# Reading the interface between a nanobody and a P-II protein

The target is a P-II family nitrogen regulator from Spirochaetota: MWKKIEAIIRPYKIQKIITELEKLNVFFYLEDSKGFGKRLSPLSLYQSEKAPVIETLPRTKITILCPDAQVEPIVSIILEDGNTGIVGDGKIFIQTIEKIIDIYKQEING

The starting binder is a 114-residue nanobody: DVQLQESGGGLVQAGGSLRLSCAASGSILSFKMIGWWRQAPGKEREFVARIFKNTSIYLADSVKGRFTISIDSAENTLALQMNRLKPEDTAVYYCFALYKSLYWGQGTQVTVSS

Co-folded model of the target and the binder:
């Protein structure tokens, strides 16, 4: 059974994660994204009456396609290598894939 | 190349205990991750437990509180202590390691009779 793992992580953590994922010989790809939190810095309230606008933060989304047996090693890599201990380290989403079709080969991977 | 060999499986009554061992040909302390999967008949493999960078332990919710995972660095072995076994724990148990690639052993059968 095939799984899709999507992880939203800090951009500067991506190189270490990719290095470990290459050892697993899995297909993955990267997308730039932007995220935002609902948190405002208390210090921004000491400025003028115009509060700072909440800004989006750059994030990297990595999408991995793997057999179910590889899910736990992959999740463990992302959890350990993507963690700073600071709020905003990201999220991991895991979904079952019903079917994968290779466009070039026109075959179902399964 | 890393070779992994499991041992310690067998037949046990529900409520009983077993200790699985996994011997590795390379230094376990150099692995990024080492742990256990299991596969019940007609089911997919499921994660059981792992040690990451020889210090961070994680156990699946289904075994937490009943199973303990550890490394014996002197013997260069990984152990899985399985207590209060249930029929649902019946499976082939596989040792796995992440180093230069992902390696796993051939498995050891654990059968828990009701």
């Amino acid at each position: 059974m095939w799984k899709k793992i999507e992880a939203i992580i800090r951009p500067y953590k991506i190189q270490k994660i990719i290095t470990e994922l290459e050892k697993l010989n899995v297909f993955f790809y990267l997308e730039d994204s932007k995220g935002f939190g609902k948190r405002l810095s208390p210090l921004s309230l000491y400025q003028s009456e115009k509060a700072p606008v909440i800004e989006t933060l750059p994030r990297t989304k990595i999408t991995i396609l793997c057999p179910d047996a590889q899910v736990e090693p992959i999740v463990s890599i992302i959890l350990e290598d993507g963690n700073t201990g600071i709020v905003g380290d990201g999220k991991i989403f895991i979904q079952t894939i019903e079917k994968i079709i290779d466009i070039y080969k026109q075959e179902i991977n399964g | 190349d890393v070779q992994l060999q499991e041992s310690g499986g067998g037949l046990v009554q529900a409520g009983g205990s077993l200790r699985l061992s996994c011997a590795a040909s390379g230094s376990i302390l150099s692995f990024k991750m080492i742990g256990w999967w299991r596969q019940a008949p007609g089911k997919e493999r499921e994660f059981v437990a792992r040690i990451f960078k020889n210090t961070s332990i994680y156990l699946a919710d289904s075994v937490k509180g009943r199973f303990t995972i550890s490394i014996d660095s002197a013997e260069n072995t990984l152990a899985l202590q399985m207590n209060r076994l249930k029929p649902e724990d019946t499976a082939v148990y596989y040792c796995f390691a992440l180093y230069k690639s992902l390696y796993w052993g051939q498995g050891t059968q654990v059968t828990v009779s009701s």

The site is largely helical. The target's Leu24, Pro73 and Ile77 offer a nonpolar patch, bordered by acidic Glu20, Glu72, Glu80 and Asp81 and basic Lys16 and Lys23. Numbering runs sequentially along each chain, without an antibody scheme.

Every structure and binding verdict here is computed, not measured. Each mutant is compared with the parent, the best design so far, and all mutations are in the binder.

## 1. Y99E

Would you keep Y99E or drop it? Drop it; predicted binding suffers. In CDR3, Tyr99 hydrogen-bonds through its backbone to the target's Lys23, but the mutant cannot be placed reliably. Glutamate has the same backbone, so that contact does not explain the loss.

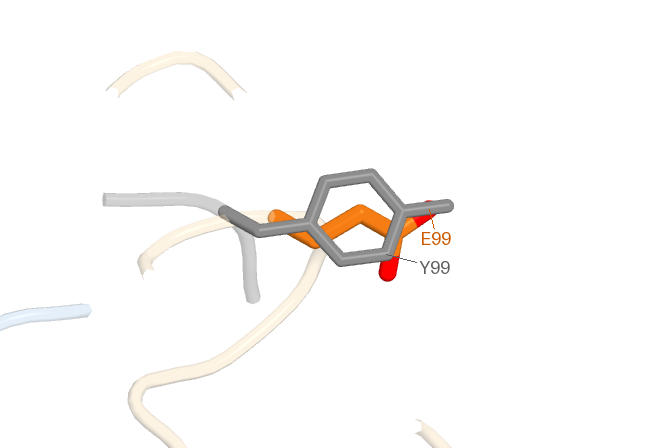
Y99E, with no target residue near enough to draw; close-ups show old side chains gray, new ones orange and target residues blue. In every panel, a dashed line is a polar contact in that particular model; the text follows the consensus of the predictions, so the two can differ.

## 2. F52H

What does F52H do to affinity? It lowers it, by prediction. Phe52 in CDR2 rests against the target's Ser76, Ile77 and Glu80. With histidine the docking becomes uncertain, perhaps because a smaller, more polar ring covers Ile77 poorly.

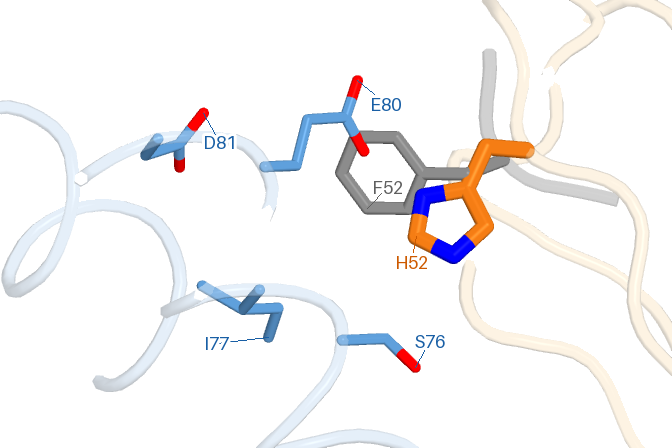
F52H beside the target's Ser76, Ile77, Glu80 and Asp81.

## 3. F31M+S101G

Does F31M+S101G disrupt association? Yes, in the model, which finds no dependable pose. Phe31 in CDR1 has no lasting target contact and Ser101 in CDR3 only grazes the target's Lys23, so the contacts leave this unexplained.

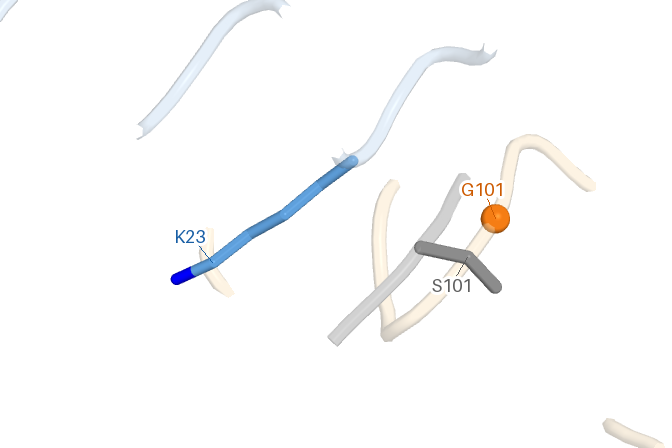
S101G near the target's Lys23.

## 4. F52L+S56A+Y99L

Does F52L+S56A+Y99L bind more tightly or more loosely than the parent? More loosely, the prediction says, with no settled pose. Two aromatic rings go, along with the CDR2 hydroxyl of Ser56, which hydrogen-bonds to the target's Glu80. Any of these could be responsible.

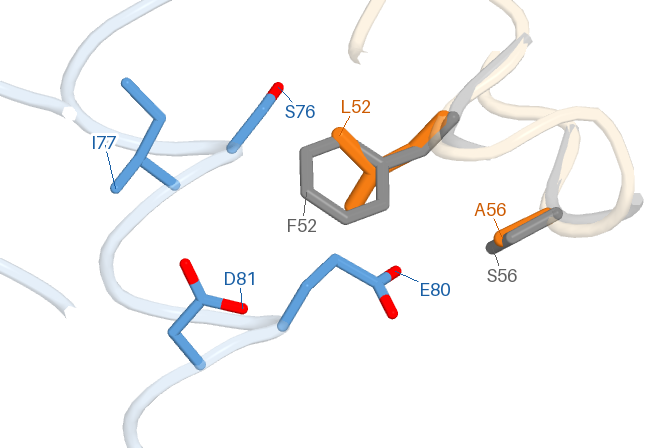
F52L and S56A, overlaid on the parent's pose, with the target's Ser76, Ile77, Glu80 and Asp81.

## 5. K32L+M33Q+F52W

Is K32L+M33Q+F52W one to keep? No; computed binding weakens and the placement is unreliable. In CDR1, leucine cannot replace Lys32's salt bridges to the target's Glu20 and Asp81, and glutamine brings polarity where Met33 lies against Pro73 and Ser76. Tryptophan also adds bulk at 52, so the blame cannot be assigned.

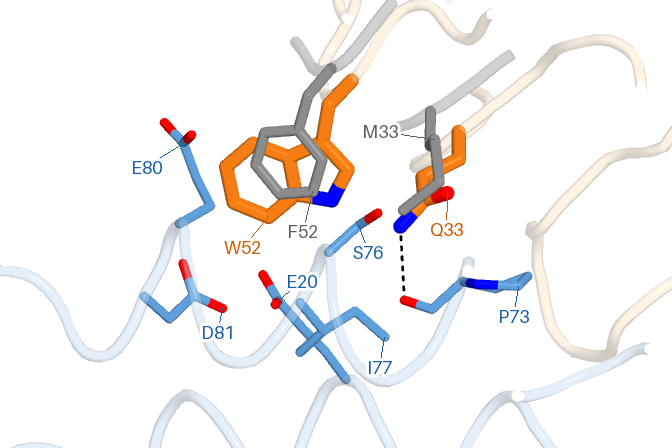
F52W and M33Q among the target's Glu20, Pro73, Ser76, Ile77, Glu80 and Asp81.

## 6. S56G

Tell me what S56G does to affinity. It lowers the predicted affinity and leaves the pose in doubt. Glycine lacks the hydroxyl that bonds to the target's Glu80 and may also loosen CDR2.

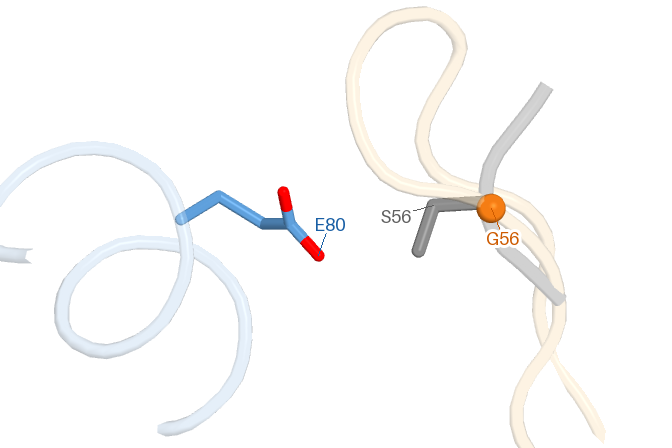
S56G, overlaid on the parent's pose, near the target's Glu80.

## 7. L98R+L102D

Does L98R+L102D disturb association? Yes, modelled association suffers, and no convincing complex emerges. Both CDR3 leucines cover the target's Leu24, with Leu98 also reaching Ile77 and Leu102 reaching Pro73. Burying charges against this nonpolar patch is probably costly.

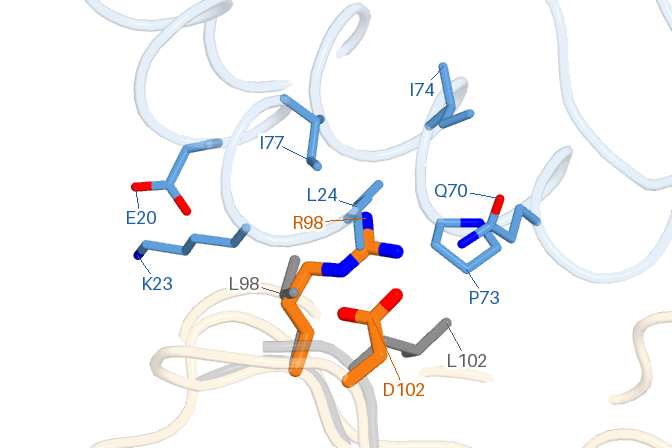
L98R and L102D, overlaid on the parent's pose, with target residues including Leu24, Pro73 and Ile77.

## 8. K32H+M33H+L102M

Would you expect K32H+M33H+L102M to bind more tightly or more loosely? More loosely, by computation, and without a trustworthy pose. Mostly uncharged histidine is a doubtful substitute for Lys32's salt bridges, but the packing at 33 and 102 may suffer too.

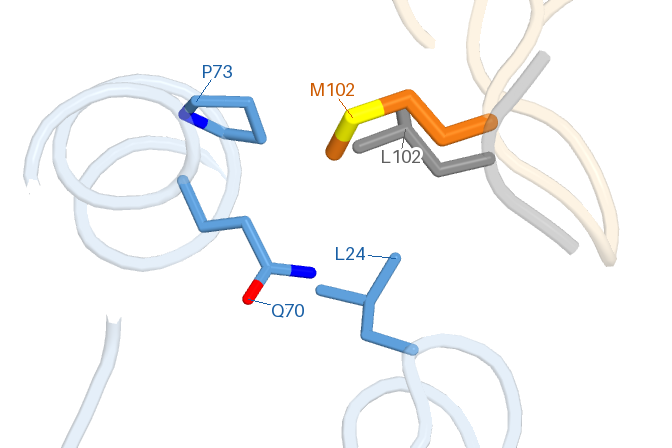
L102M beside the target's Leu24, Gln70 and Pro73.

## 9. L102Q

Would you keep L102Q or drop it? Keep it; predicted binding improves greatly, and this becomes the parent. Leu102 lay against the target's Leu24 and Pro73. Gln102 still touches Leu24 and adds hydrogen bonds to the backbone of Lys23 and Leu24. A neutral amide seems to suit this edge of the patch, where backbone groups are available.

Contacts elsewhere differ in the new parent: the binder's Arg50 pairs with the target's Glu72 instead of Glu80, and its Lys53 pairs with Glu80.

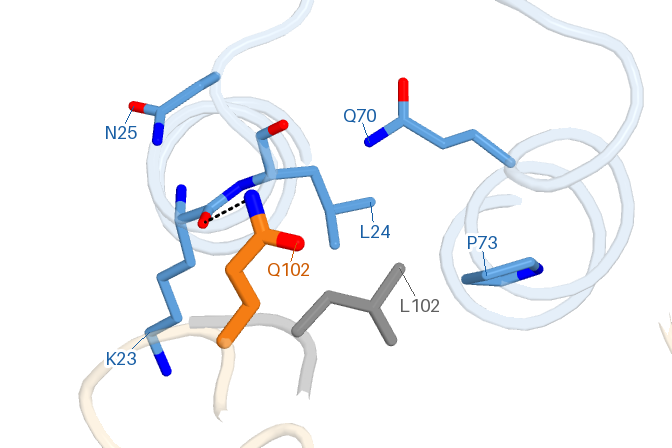
L102Q with the target's Lys23, Leu24, Asn25, Gln70 and Pro73.

## 10. R50K+S101E

What happens to affinity with R50K+S101E? The predicted affinity falls. Lys50 in CDR2 preserves arginine's salt bridge to the target's Glu72 and hydrogen bond to Ser76, and even bonds to the Glu72 backbone. Position 101 still just brushes Lys23. However, the binder's Lys53 loses Glu80 and its Tyr58 loses Glu72, suggesting that CDR2 sits less well.

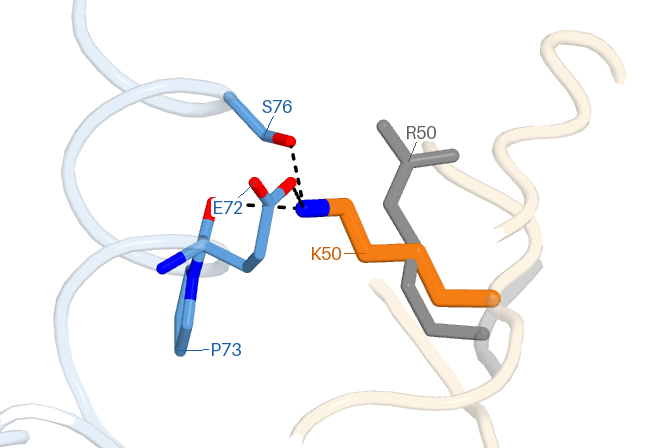
R50K beside the target's Glu72, Pro73 and Ser76.

## 11. Y58F+K100S

Does Y58F+K100S disrupt association? No, predicted association is about the same, and the parent stays. Either ring at CDR2 position 58 leans on the target's Glu72, so the hydroxyl looks dispensable. Position 100 in CDR3 hardly reaches Lys23 before or after.

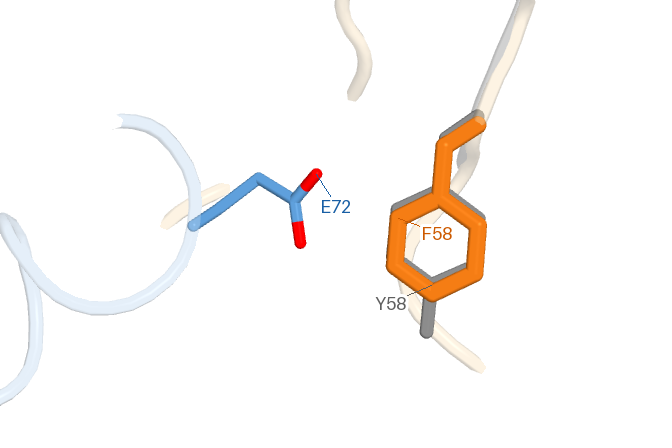
Y58F against the target's Glu72.

## 12. S30D

Could you say whether S30D binds more tightly or more loosely? Neither; it is predicted to bind about as well, and is not carried forward. Neither serine nor aspartate at this CDR1 position keeps steady contact with the target.

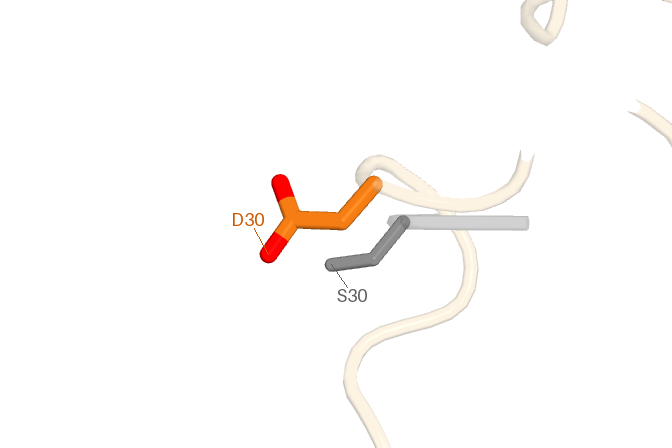
S30D, with no target residue near enough to draw.

## 13. K32R+M33L+S101E

Should we keep K32R+M33L+S101E? Yes; computed binding improves, giving a new parent. Lys32 had been touching the target's Glu20 but forming a salt bridge only with Asp81. Arg32 bridges both, though it too sits near positive Lys16. Leu33 retains the packing on Pro73, and Glu101 remains marginal.

Arginine's broad charged group plausibly spans the two acids better, but no mutant isolates it. That Glu101 is tolerated here points toward R50K as the trouble in trial 10.

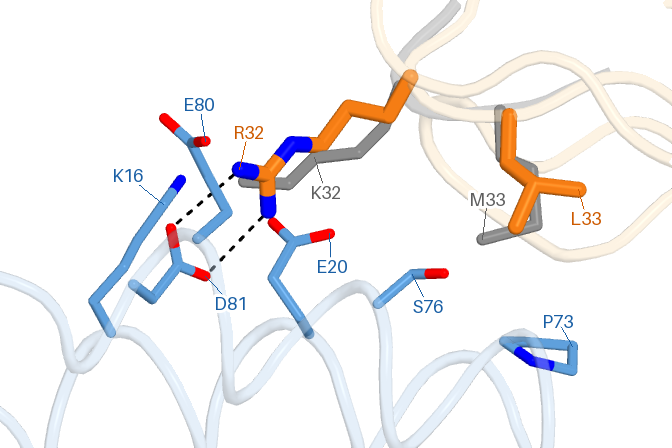
K32R and M33L with the target's Lys16, Glu20, Pro73, Ser76, Glu80 and Asp81.

## 14. L33V+K53R+L98Y

Tell me what L33V+K53R+L98Y does to affinity. It lowers it sharply in the prediction, and no reliable pose remains. In the parent, Leu33 contacts the target's Pro73, Lys53 pairs with Glu80, and Leu98 fits against Lys23 and Ile77. Valine may fall short or tyrosine may crowd the patch, though arginine cannot be cleared.

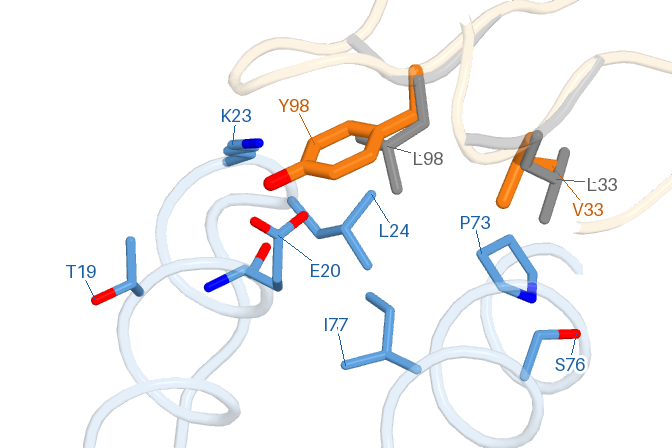
L98Y and L33V, overlaid on the parent's pose, with target residues including Lys23, Leu24, Pro73 and Ile77.

## 15. K53N+Y58R

Does K53N+Y58R disrupt association? No, the model says it promotes it, and both mutations enter the parent. Asn53 gives up the salt bridge to the target's Glu80, while Arg58 keeps tyrosine's packing on Glu72 and adds a salt bridge there.

Elsewhere, the binder's Phe96 gains contact with Pro73 and its Leu98 with Leu24, while Gln102 trades its bond to the Lys23 backbone for one to Gln70. Extra positive charge at Glu72 is a likely contributor, but the mutations are not tested separately.

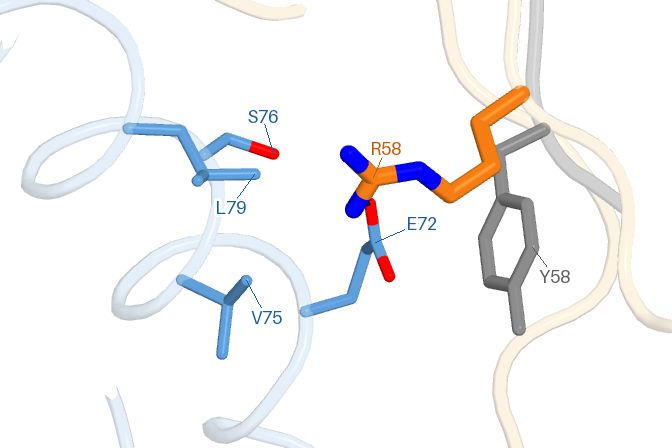
Y58R with the target's Glu72, Val75, Ser76 and Leu79.

## 16. F31M+E101G

Does F31M+E101G bind more tightly or more loosely? Neither; predicted binding holds roughly level, so the parent stands. Position 31 still lacks steady contact, and 101 only skims the target's Lys23. The same residues hurt in trial 3, so their effect apparently depends on the rest of the binder.

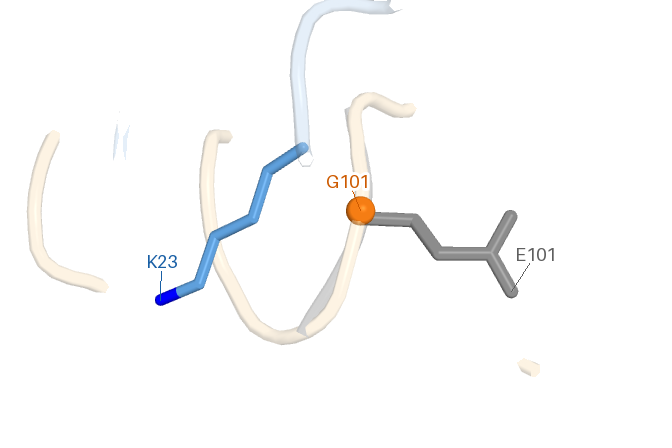
E101G near the target's Lys23.

## 17. F52Y+R58Y+Y99W

Would you keep F52Y+R58Y+Y99W or drop it? Drop it; predicted binding suffers badly. Tyr52 retains phenylalanine's packing and adds a hydrogen bond to the target's Asp81, and Trp99 keeps the backbone bond to Lys23. The binder's Arg50 and Ser56 also gain bonds to Glu80.

But Tyr58 forfeits the salt bridge to Glu72, Arg50 stops packing there, and the binder's Glu44 approaches like-charged Asp68. A weaker hold on Glu72 may explain part of the loss; new bonds do not guarantee a better interface.

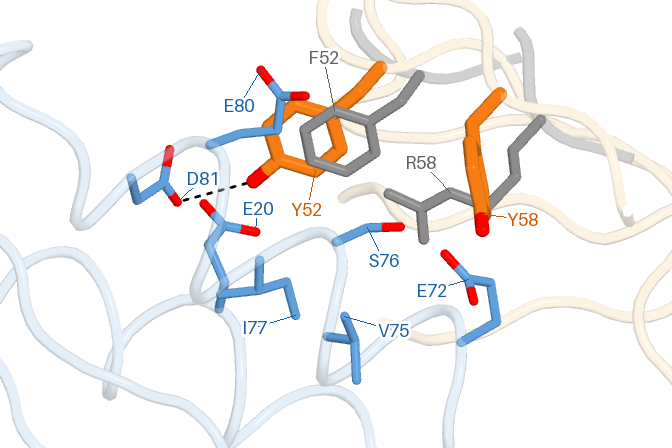
F52Y and R58Y with target residues including Glu72, Ser76, Ile77, Glu80 and Asp81.

## What this target wants

The best design is the mutant from trial 15, carrying K32R+M33L+K53N+Y58R+S101E+L102Q. It is predicted to bind far better than the start, with a confidently modelled interface.

Its sequence is: DVQLQESGGGLVQAGGSLRLSCAASGSILSFRLIGWWRQAPGKEREFVARIFNNTSIRLADSVKGRFTISIDSAENTLALQMNRLKPEDTAVYYCFALYKEQYWGQGTQVTVSS

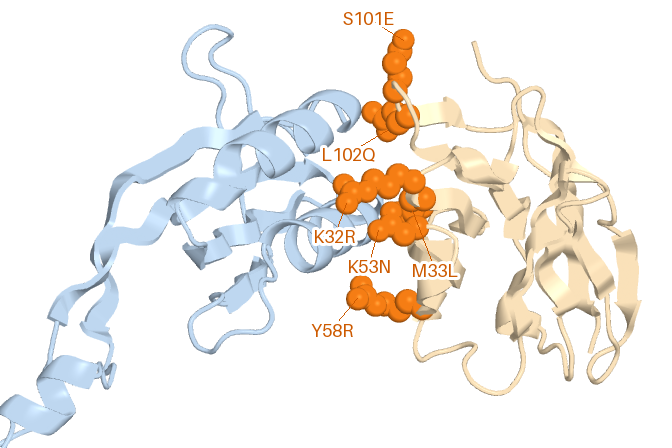
The final complex, with the target pale blue, the binder pale orange and side chains changed from the start as orange spheres.

The predictions favor a nonpolar center. The binder's Leu33 and Phe96 cover the target's Pro73, Leu98 covers Leu24 and Ile77, and Phe52 lies across Ser76, Ile77 and Glu80. From the framework, Trp37 meets Ala69, Glu72 and Pro73, Phe47 meets Glu72, and Glu44 meets Met1.

Around that center they favor positive charge facing the target's acids: Arg32 at Glu20 and Asp81, and Arg50 and Arg58 at Glu72. At 102 they favor a neutral amide that bonds to the Leu24 backbone and Gln70, and L102Q is the one gain traceable to a single mutation. Tyr99 adds a backbone bond to Lys23, while positions 30, 31, 100 and 101 offer little direct contact.

They disfavor histidine at 52, glycine at 56 and glutamate at 99, each tested alone in the starting design. Combined mutations also warn, less certainly, against charge or extra bulk at 98, other replacements for Phe52, and giving up the arginines at Glu72.